The starting design is a nanobody with no reliably predicted position on its target, the S-adenosylmethionine decarboxylase proenzyme of Rhodothalassium salexigens.

Target: MRYSKTEQLAVAGDTVTVLDAKTTASPEPVDPNAPRLDATSPGGDFIVEGGLAYAGHHLIADFFGAEKLNDIDAIEAAMRDAAEAAGATLLGVKLHHFSPYEGVTGIALLAESHISIHTWPERGFAALDVFMCGGTEPMRAIEVLRERLKPAHVTLAEHKRGVTT

Starting nanobody: QVQLVETGGGLVQAGGSLRLSCVASGGITSDYIIGWFRQAPGKERDFVAGISLINGTTYYQDSVKGRFTISRDNAKNTVYLQMNSLKPEDTAVYYCKAERRRFFSRKSEYEVWGRGTLVTVSS

The predicted pose of the binder on its target:
């Protein structure tokens, strides 16, 4: 299964800024239609696209003007639902609340890697990352988290991890 | 330095209401969080409600949600705690706290407490 991070978030509107991991002067577009080719790694899910093999997609997202950032139960529910929406296998969620209003840090452990979150409710800021190997749709996890935490703006960078020729 | 003065405490019957005021002076800025805490005899000081002067977000302990409301008046440098539907369990000395945090910090660089105001809720 393949995904296009920009196409999925473009439906969400003009509140999302996609960052290139390289220079910002003339960034090359991310290929939104890269197909999933046959995975050949034993016990691993390397993604083969456009002549590249890589271990997964790593989405780094910053949420600005977000809500519910001190609500550990809402954050846990959002992370569980995000993992499901991405087609990931959830192994567990560990969250820590910096009581009484200092935010949440935590991780959803996945068979396919992880979703992590750190929040600063007093600034409306959440730092997230979603790392998932092949067979998943990590952009759908970001969409769920955006719908639940309702940021006014999102910056998003995508990195292919473990790139080989 | 920031100084805090609480007013509005007193004796009230169960089911009644009180409004506490916390007046801040000495250069409070928009990077502060102002909170109300309370301490019943023989207990530790517990969080009640807070407001971020950064973004206006409010926070409440579960036991006071729907009964207490925190608000601010920036023109008067005052934070209010409206306490409705008071219960005997709300009896405590109520303290205002101001704290400042640097961006991305989870520890206060600076904090100051008021002297407290007594709230007694009779059954």
């Amino acid at each position: 299964m393949r995904y296009s991070k920009t196409e999925q978030l473009a439906v969400a509107g003009d509140t999302v800024t996609v960052l290139d991991a390289k220079t910002t002067a003339s960034p090359e577009p991310v290929d939104p239609n890269a197909p999933r080719l046959d995975a050949t790694s034993p016990g691993g899910d390397f993604i083969v696209e456009g002549g590249l093999a890589y271990a997964g997609h790593h989405l780094i997202a910053d949420f600005f003007g977000a809500e519910k950032l001190n609500d550990i139960d809402a954050i846990e529910a959002a992370m569980r639902d995000a993992a499901e929406a991405a087609g990931a296998t959830l192994l567990g969620v560990k969250l820590h609340h910096f009581s009484p209003y200092e935010g949440v840090t935590g991780i959803a452990l996945l068979a396919e890697s992880h979703i992590s979150i750190h929040t600063w409710p007093e600034r409306g800021f959440a730092a997230l990352d979603v790392f998932m190997c092949g067979g998943t749709e990590p952009m759908r996890a970001i969409e769920v988290l955006r719908e639940r935490l309702k940021p006014a703006h999102v910056t998003l960078a995508e990195h292919k991890r473990g790139v080989t020729t | 330095q920031v100084q805090l003065v609480e007013t509005g405490g007193g004796l009230v019957q169960a089911g009644g209401s009180l409004r506490l005021s916390c007046v801040a002076s000495g250069g409070i800025t928009s990077d502060y969080i102002i909170g109300w805490f309370r301490q019943a005899p023989g207990k530790e000081r517990d969080f009640v409600a807070g407001i971020s002067l950064i973004n206006g977000t409010t926070y409440y302990q579960d036991s006071v949600k729907g009964r207490f409301t925190i608000s601010r008046d920036n023109a008067k440098n005052t934070v209010y705690l409206q306490m409705n539907s008071l219960k005997p369990e709300d009896t405590a000395v109520y303290y205002c706290k101001a704290e400042r945090r640097r961006f991305f910090s989870r520890k206060s660089e600076y904090e100051v407490w008021g002297r407290g105001t007594l709230v007694t809720v009779s059954s």

All structures, and all judgments of whether a change strengthens, weakens or maintains binding, are computed rather than measured. Substitutions are always in the nanobody, whose binding loops are CDR1, CDR2 and CDR3. Numbering is sequential along each chain.

Q: Trial 1 changes isoleucine 33 to tyrosine, asparagine 55 to tyrosine and arginine 106 to histidine. How does it compare with the start, our baseline?

A: It is predicted to bind worse. Each loop gains an aromatic ring, but the nanobody still has no dependable placement, so contacts cannot explain the result.

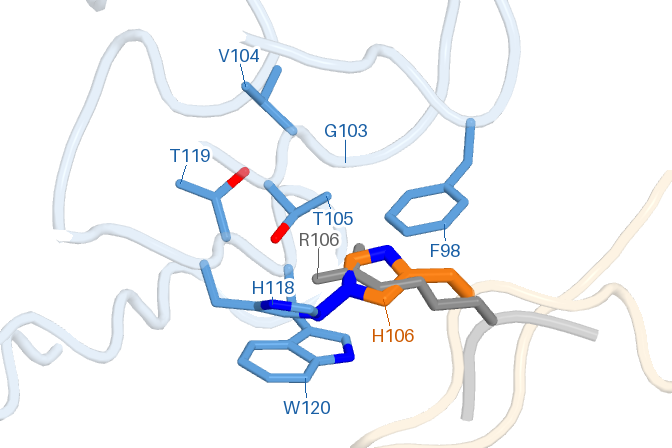
Arginine 106 to histidine near target Phe98, Thr119 and Trp120, with the old side chain gray, the new one orange and target residues blue. Only one of the repeated predictions is pictured each time, with dashes for its possible hydrogen bonds; the text goes by what most predictions agree on, which may be fewer bonds.

Q: What follows from isoleucine 33 to glutamate, arginine 102 to tyrosine and serine 105 to valine in trial 2?

A: A weaker binder is expected, so the baseline stays. CDR1 gains a negative charge and CDR3 becomes less polar, without a clear interface emerging.

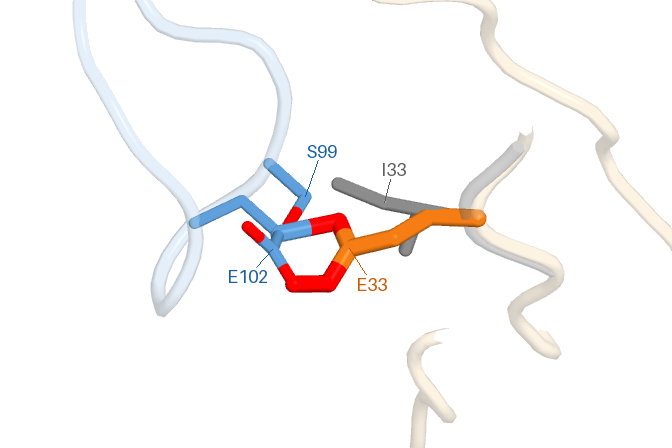
Isoleucine 33 to glutamate near target Ser99 and Glu102, with the old binder overlaid on the new pose.

Q: Trial 3 changes phenylalanine 104 to isoleucine and arginine 106 to lysine, both in CDR3. What happens?

A: This is a poorer predicted binder and is dropped. The substitutions preserve hydrophobicity and charge while altering shape, and the placement remains uncertain.

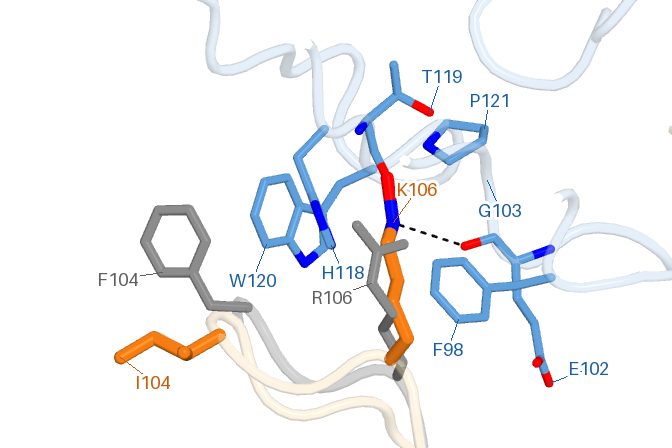
Arginine 106 to lysine and phenylalanine 104 to isoleucine near target Phe98 and Trp120.

Q: How does trial 4 fare with serine 52 to tyrosine and glutamate 99 to glutamine?

A: It is predicted to bind worse than the baseline. A small CDR2 residue becomes bulky and CDR3 loses a negative charge, but no trustworthy contacts show which matters.

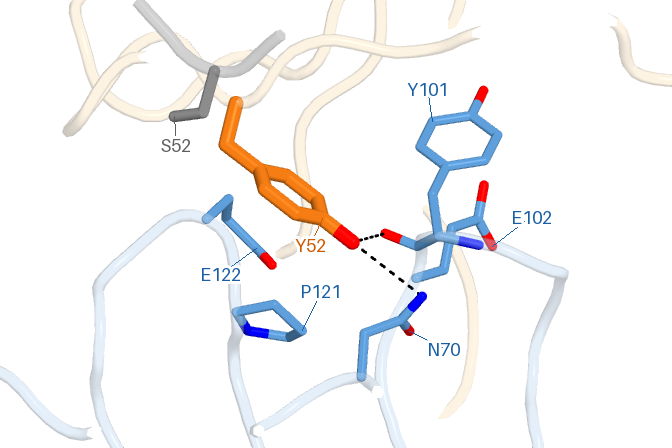
Serine 52 to tyrosine near target Tyr101, Pro121 and Glu122.

Q: Trial 5 takes serine 52 to glycine and arginine 101 to glycine. What is the effect?

A: The design is expected to be a weaker binder and is set aside. Glycine may loosen CDR2 and CDR3, although this is only an inference without a settled pose.

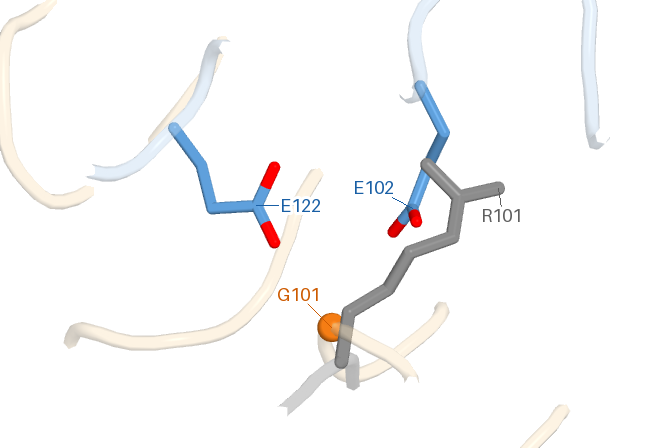
Arginine 101 to glycine near target Glu102 and Glu122, with the old binder overlaid on the new pose.

Q: What about isoleucine 33 to lysine with arginine 101 to tyrosine, in trial 6?

A: The pair gives a poorer predicted binder. In effect a positive charge moves from CDR3 to CDR1, and the binding site stays unresolved.

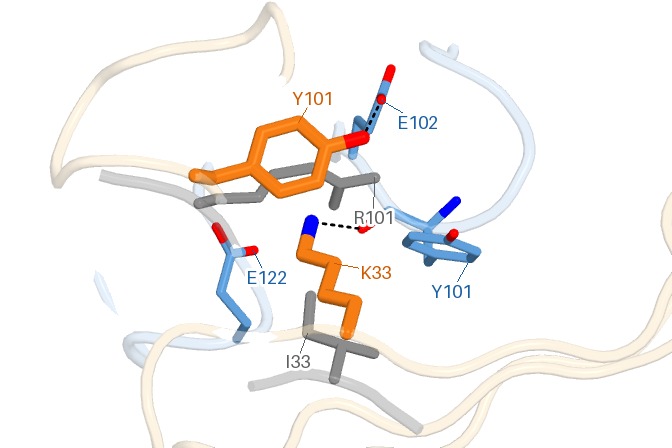
Arginine 101 to tyrosine and isoleucine 33 to lysine near target Tyr101, Glu102 and Glu122.

Q: Trial 7 pairs serine 52 to asparagine with phenylalanine 103 to arginine. How does it do?

A: It is predicted to bind worse, leaving the baseline unchanged. CDR2 gains an amide and CDR3 trades a ring for a charge, with no firm contacts to interpret.

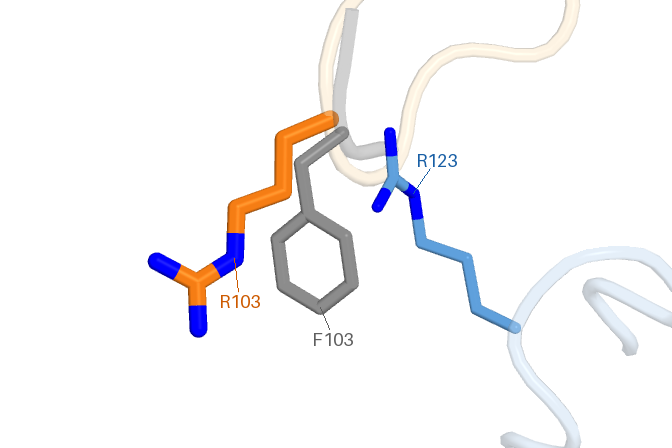
Phenylalanine 103 to arginine near target Arg123.

Q: What comes of asparagine 55 to tyrosine, arginine 101 to aspartate and arginine 106 to leucine in trial 8?

A: The expected result is a weaker binder. CDR2 gains a ring and CDR3 becomes much less positive, yet no convincing pose appears.

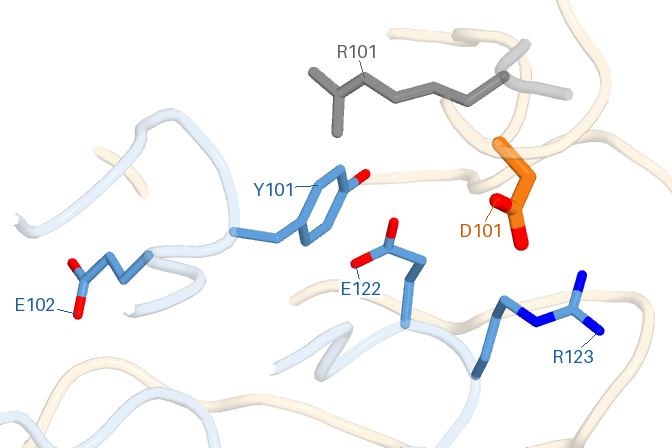
Arginine 101 to aspartate near target Tyr101, Glu102 and Glu122.

Q: Trial 9 changes glutamate 99 to tryptophan, arginine 101 to lysine and arginine 102 to tyrosine. What results?

A: It is a poorer predicted binder than the baseline. Large aromatics replace two charged CDR3 residues, but what they would touch is unclear.

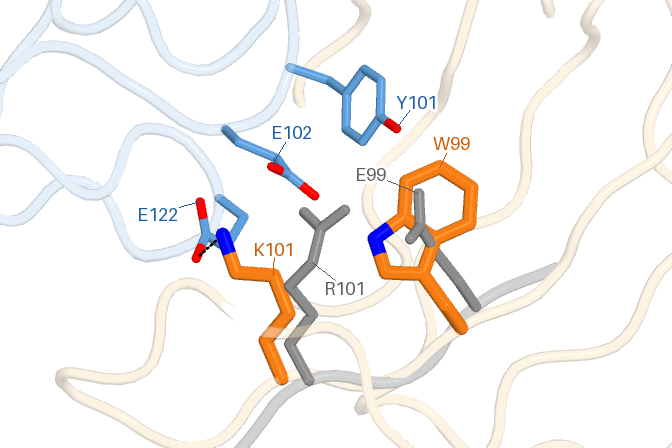
Arginine 101 to lysine and glutamate 99 to tryptophan near target Tyr101, Glu102 and Glu122.

Q: In trial 10, what do serine 52 to arginine and serine 105 to proline do?

A: Together they are predicted to make the nanobody bind worse. Arginine adds bulk and charge to CDR2 and proline restricts the CDR3 backbone, but the pose is too uncertain to suggest a cause.

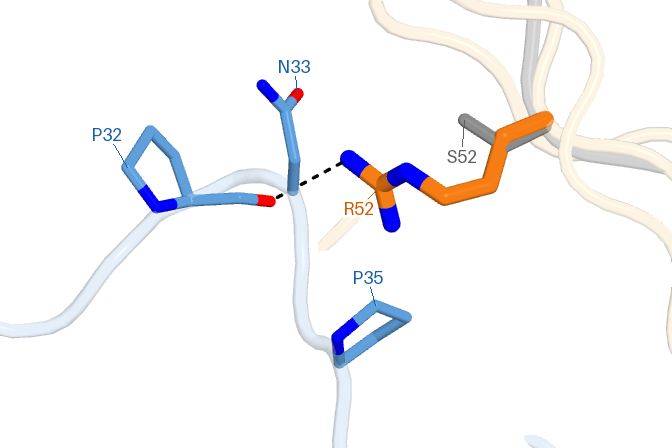
Serine 52 to arginine near target Pro32, Asn33 and Pro35, with the old binder overlaid on the new pose.

Q: Trial 11 combines phenylalanine 104 to isoleucine with arginine 106 to leucine. How does it compare?

A: It is expected to be a weaker binder, again without a defined interface. Since trial 3 alters the same positions, the nanobody's Phe104, Arg106 or both may be useful.

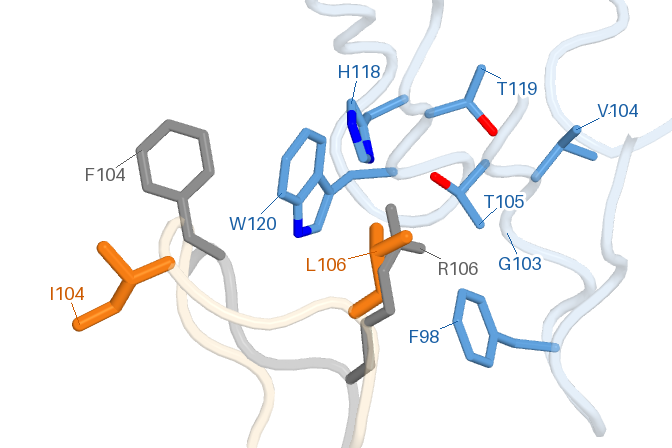
Arginine 106 to leucine and phenylalanine 104 to isoleucine near target Phe98, Thr119 and Trp120.

Q: Trial 12 changes isoleucine 54 to tyrosine, phenylalanine 103 to tryptophan and arginine 106 to leucine. What is the outcome?

A: It is predicted to bind worse, so the start remains the baseline. Added aromatic surface in CDR2 and CDR3, with one less charge, leaves the placement unsettled.

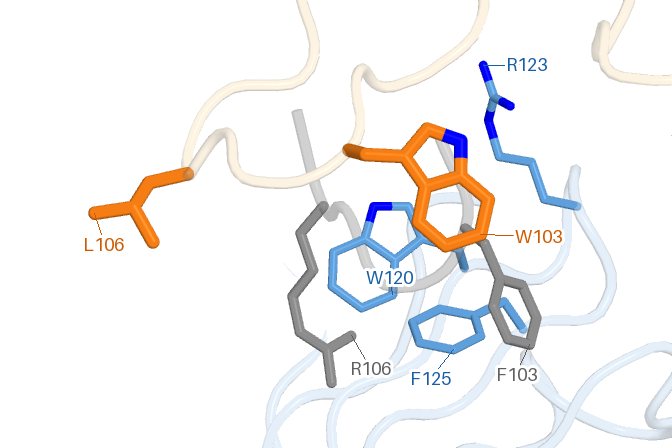
Arginine 106 to leucine and phenylalanine 103 to tryptophan near target Trp120, Arg123 and Phe125, with the old binder overlaid on the new pose.

Q: Trial 13 changes isoleucine 54 to tyrosine and threonine 57 to methionine, both in CDR2. What happens?

A: The design is predicted to bind far better and becomes the baseline. Where no reliable contacts existed, Tyr54 now lies against target Arg123 and Met57 against target Asn70, both in loops. A tyrosine ring offers a broad face to arginine, and flexible methionine reaches farther than threonine, which may help anchor CDR2. Neither earns the credit alone: Tyr54 also appears in trial 12 with different partners, and Met57 is not tested separately.

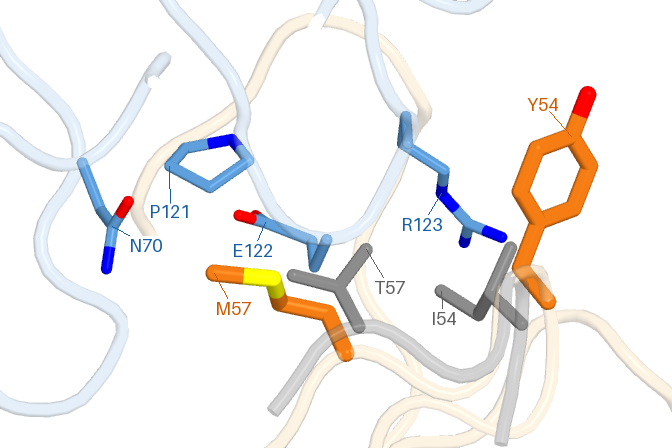
Isoleucine 54 to tyrosine and threonine 57 to methionine near target Asn70 and Arg123.

Q: Trial 14 adds tyrosine 59 to phenylalanine in CDR2 and phenylalanine 103 to aspartate in CDR3. How does it fare?

A: A stronger binder is expected, and both substitutions are kept. Tyr59 rests against target Tyr101, Glu102 and Glu122 and hydrogen bonds to the Glu122 backbone. Phe59 loses that bond, keeps those neighbours and also meets target Pro121. Phe103 touches target Arg123 and Phe125, whereas Asp103 has no lasting contact.

Meanwhile, the nanobody's Phe104 gains a backbone hydrogen bond to target Trp120 and contact with target Arg123. Removing the adjacent ring may let Phe104 settle closer, though the two substitutions' effects cannot be separated.

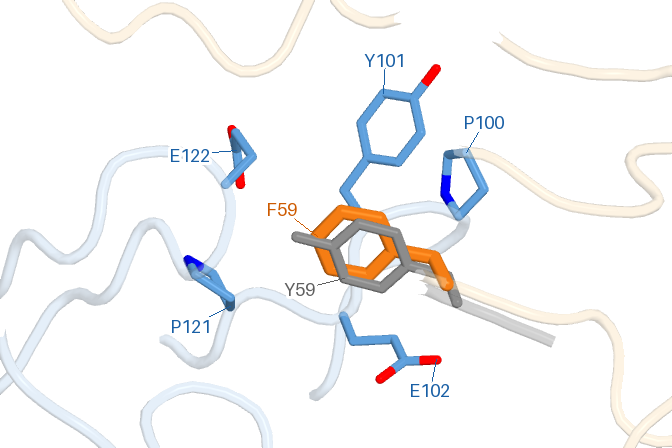
Tyrosine 59 to phenylalanine near target Tyr101, Glu102, Pro121 and Glu122.

Q: What follows from arginine 101 to phenylalanine, serine 108 to alanine and tyrosine 110 to glutamate, all in CDR3, in trial 15?

A: This is a better predicted binder, and all three carry forward. The nanobody's Phe101 leans on target Tyr101, as its arginine did, and may suit that ring better. Positions 108 and 110 make no persistent contact before or after, while the nanobody's Asn55 gains packing against target Glu122. These contacts do not establish which substitution is responsible.

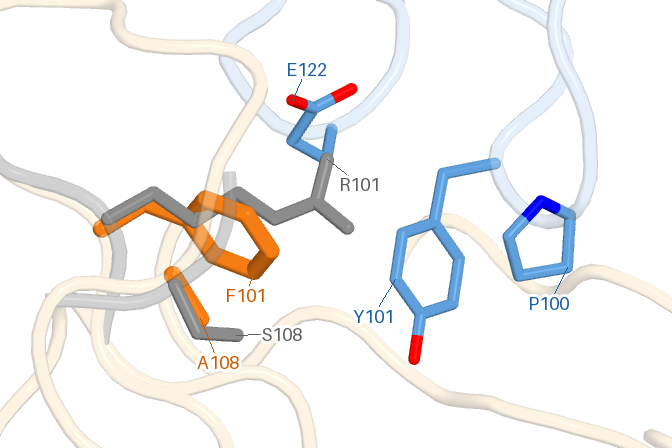
Arginine 101 to phenylalanine and serine 108 to alanine, shown with target Pro100, Tyr101 and Glu122.

The best design combines the substitutions of trials 13, 14 and 15. It has a confidently modelled interface and is predicted to bind far better than the start.

Final nanobody: QVQLVETGGGLVQAGGSLRLSCVASGGITSDYIIGWFRQAPGKERDFVAGISLYNGMTFYQDSVKGRFTISRDNAKNTVYLQMNSLKPEDTAVYYCKAERFRDFSRKAEEEVWGRGTLVTVSS

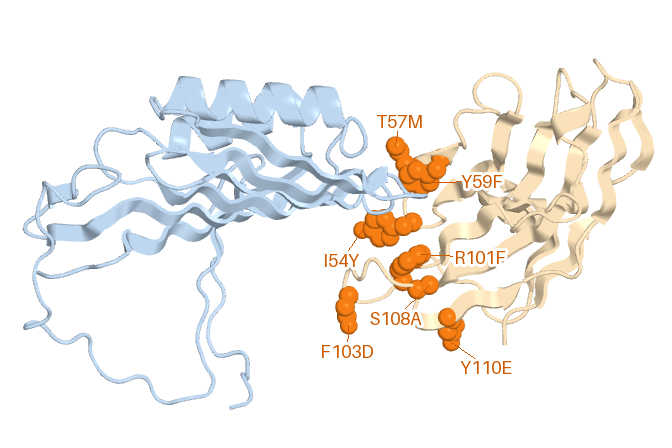
The whole final complex, with the target pale blue, the binder pale orange and side chains that differ from the start as orange spheres.

The predictions favor aromatic and hydrophobic side chains against this target's loops. In CDR2, Tyr54 meets target Arg123, Met57 meets target Asn70 and Pro121, and Phe59 spans the loops carrying target Tyr101 and Glu122. The nanobody's Ile33, framework Phe47 and Phe101 also surround target Tyr101, to which its Glu99 hydrogen bonds. Small polar residues complete this patch, with the nanobody's Ser52 and Asn55 bonding to the target backbone around Glu122.

On the target's strands, the predictions favor keeping the nanobody's Phe104 against target Trp120 and Phe125, and its long Arg106 against target Phe98 and Trp120, where it also bonds to the backbone of target Thr119. Nanobody position 103 appears not to need a ring. Replacing the nanobody's Ile33, Ser52, Asn55, Glu99, Phe104 or Arg106 looks unfavorable, although those substitutions were tried only in combinations and before the pose was defined.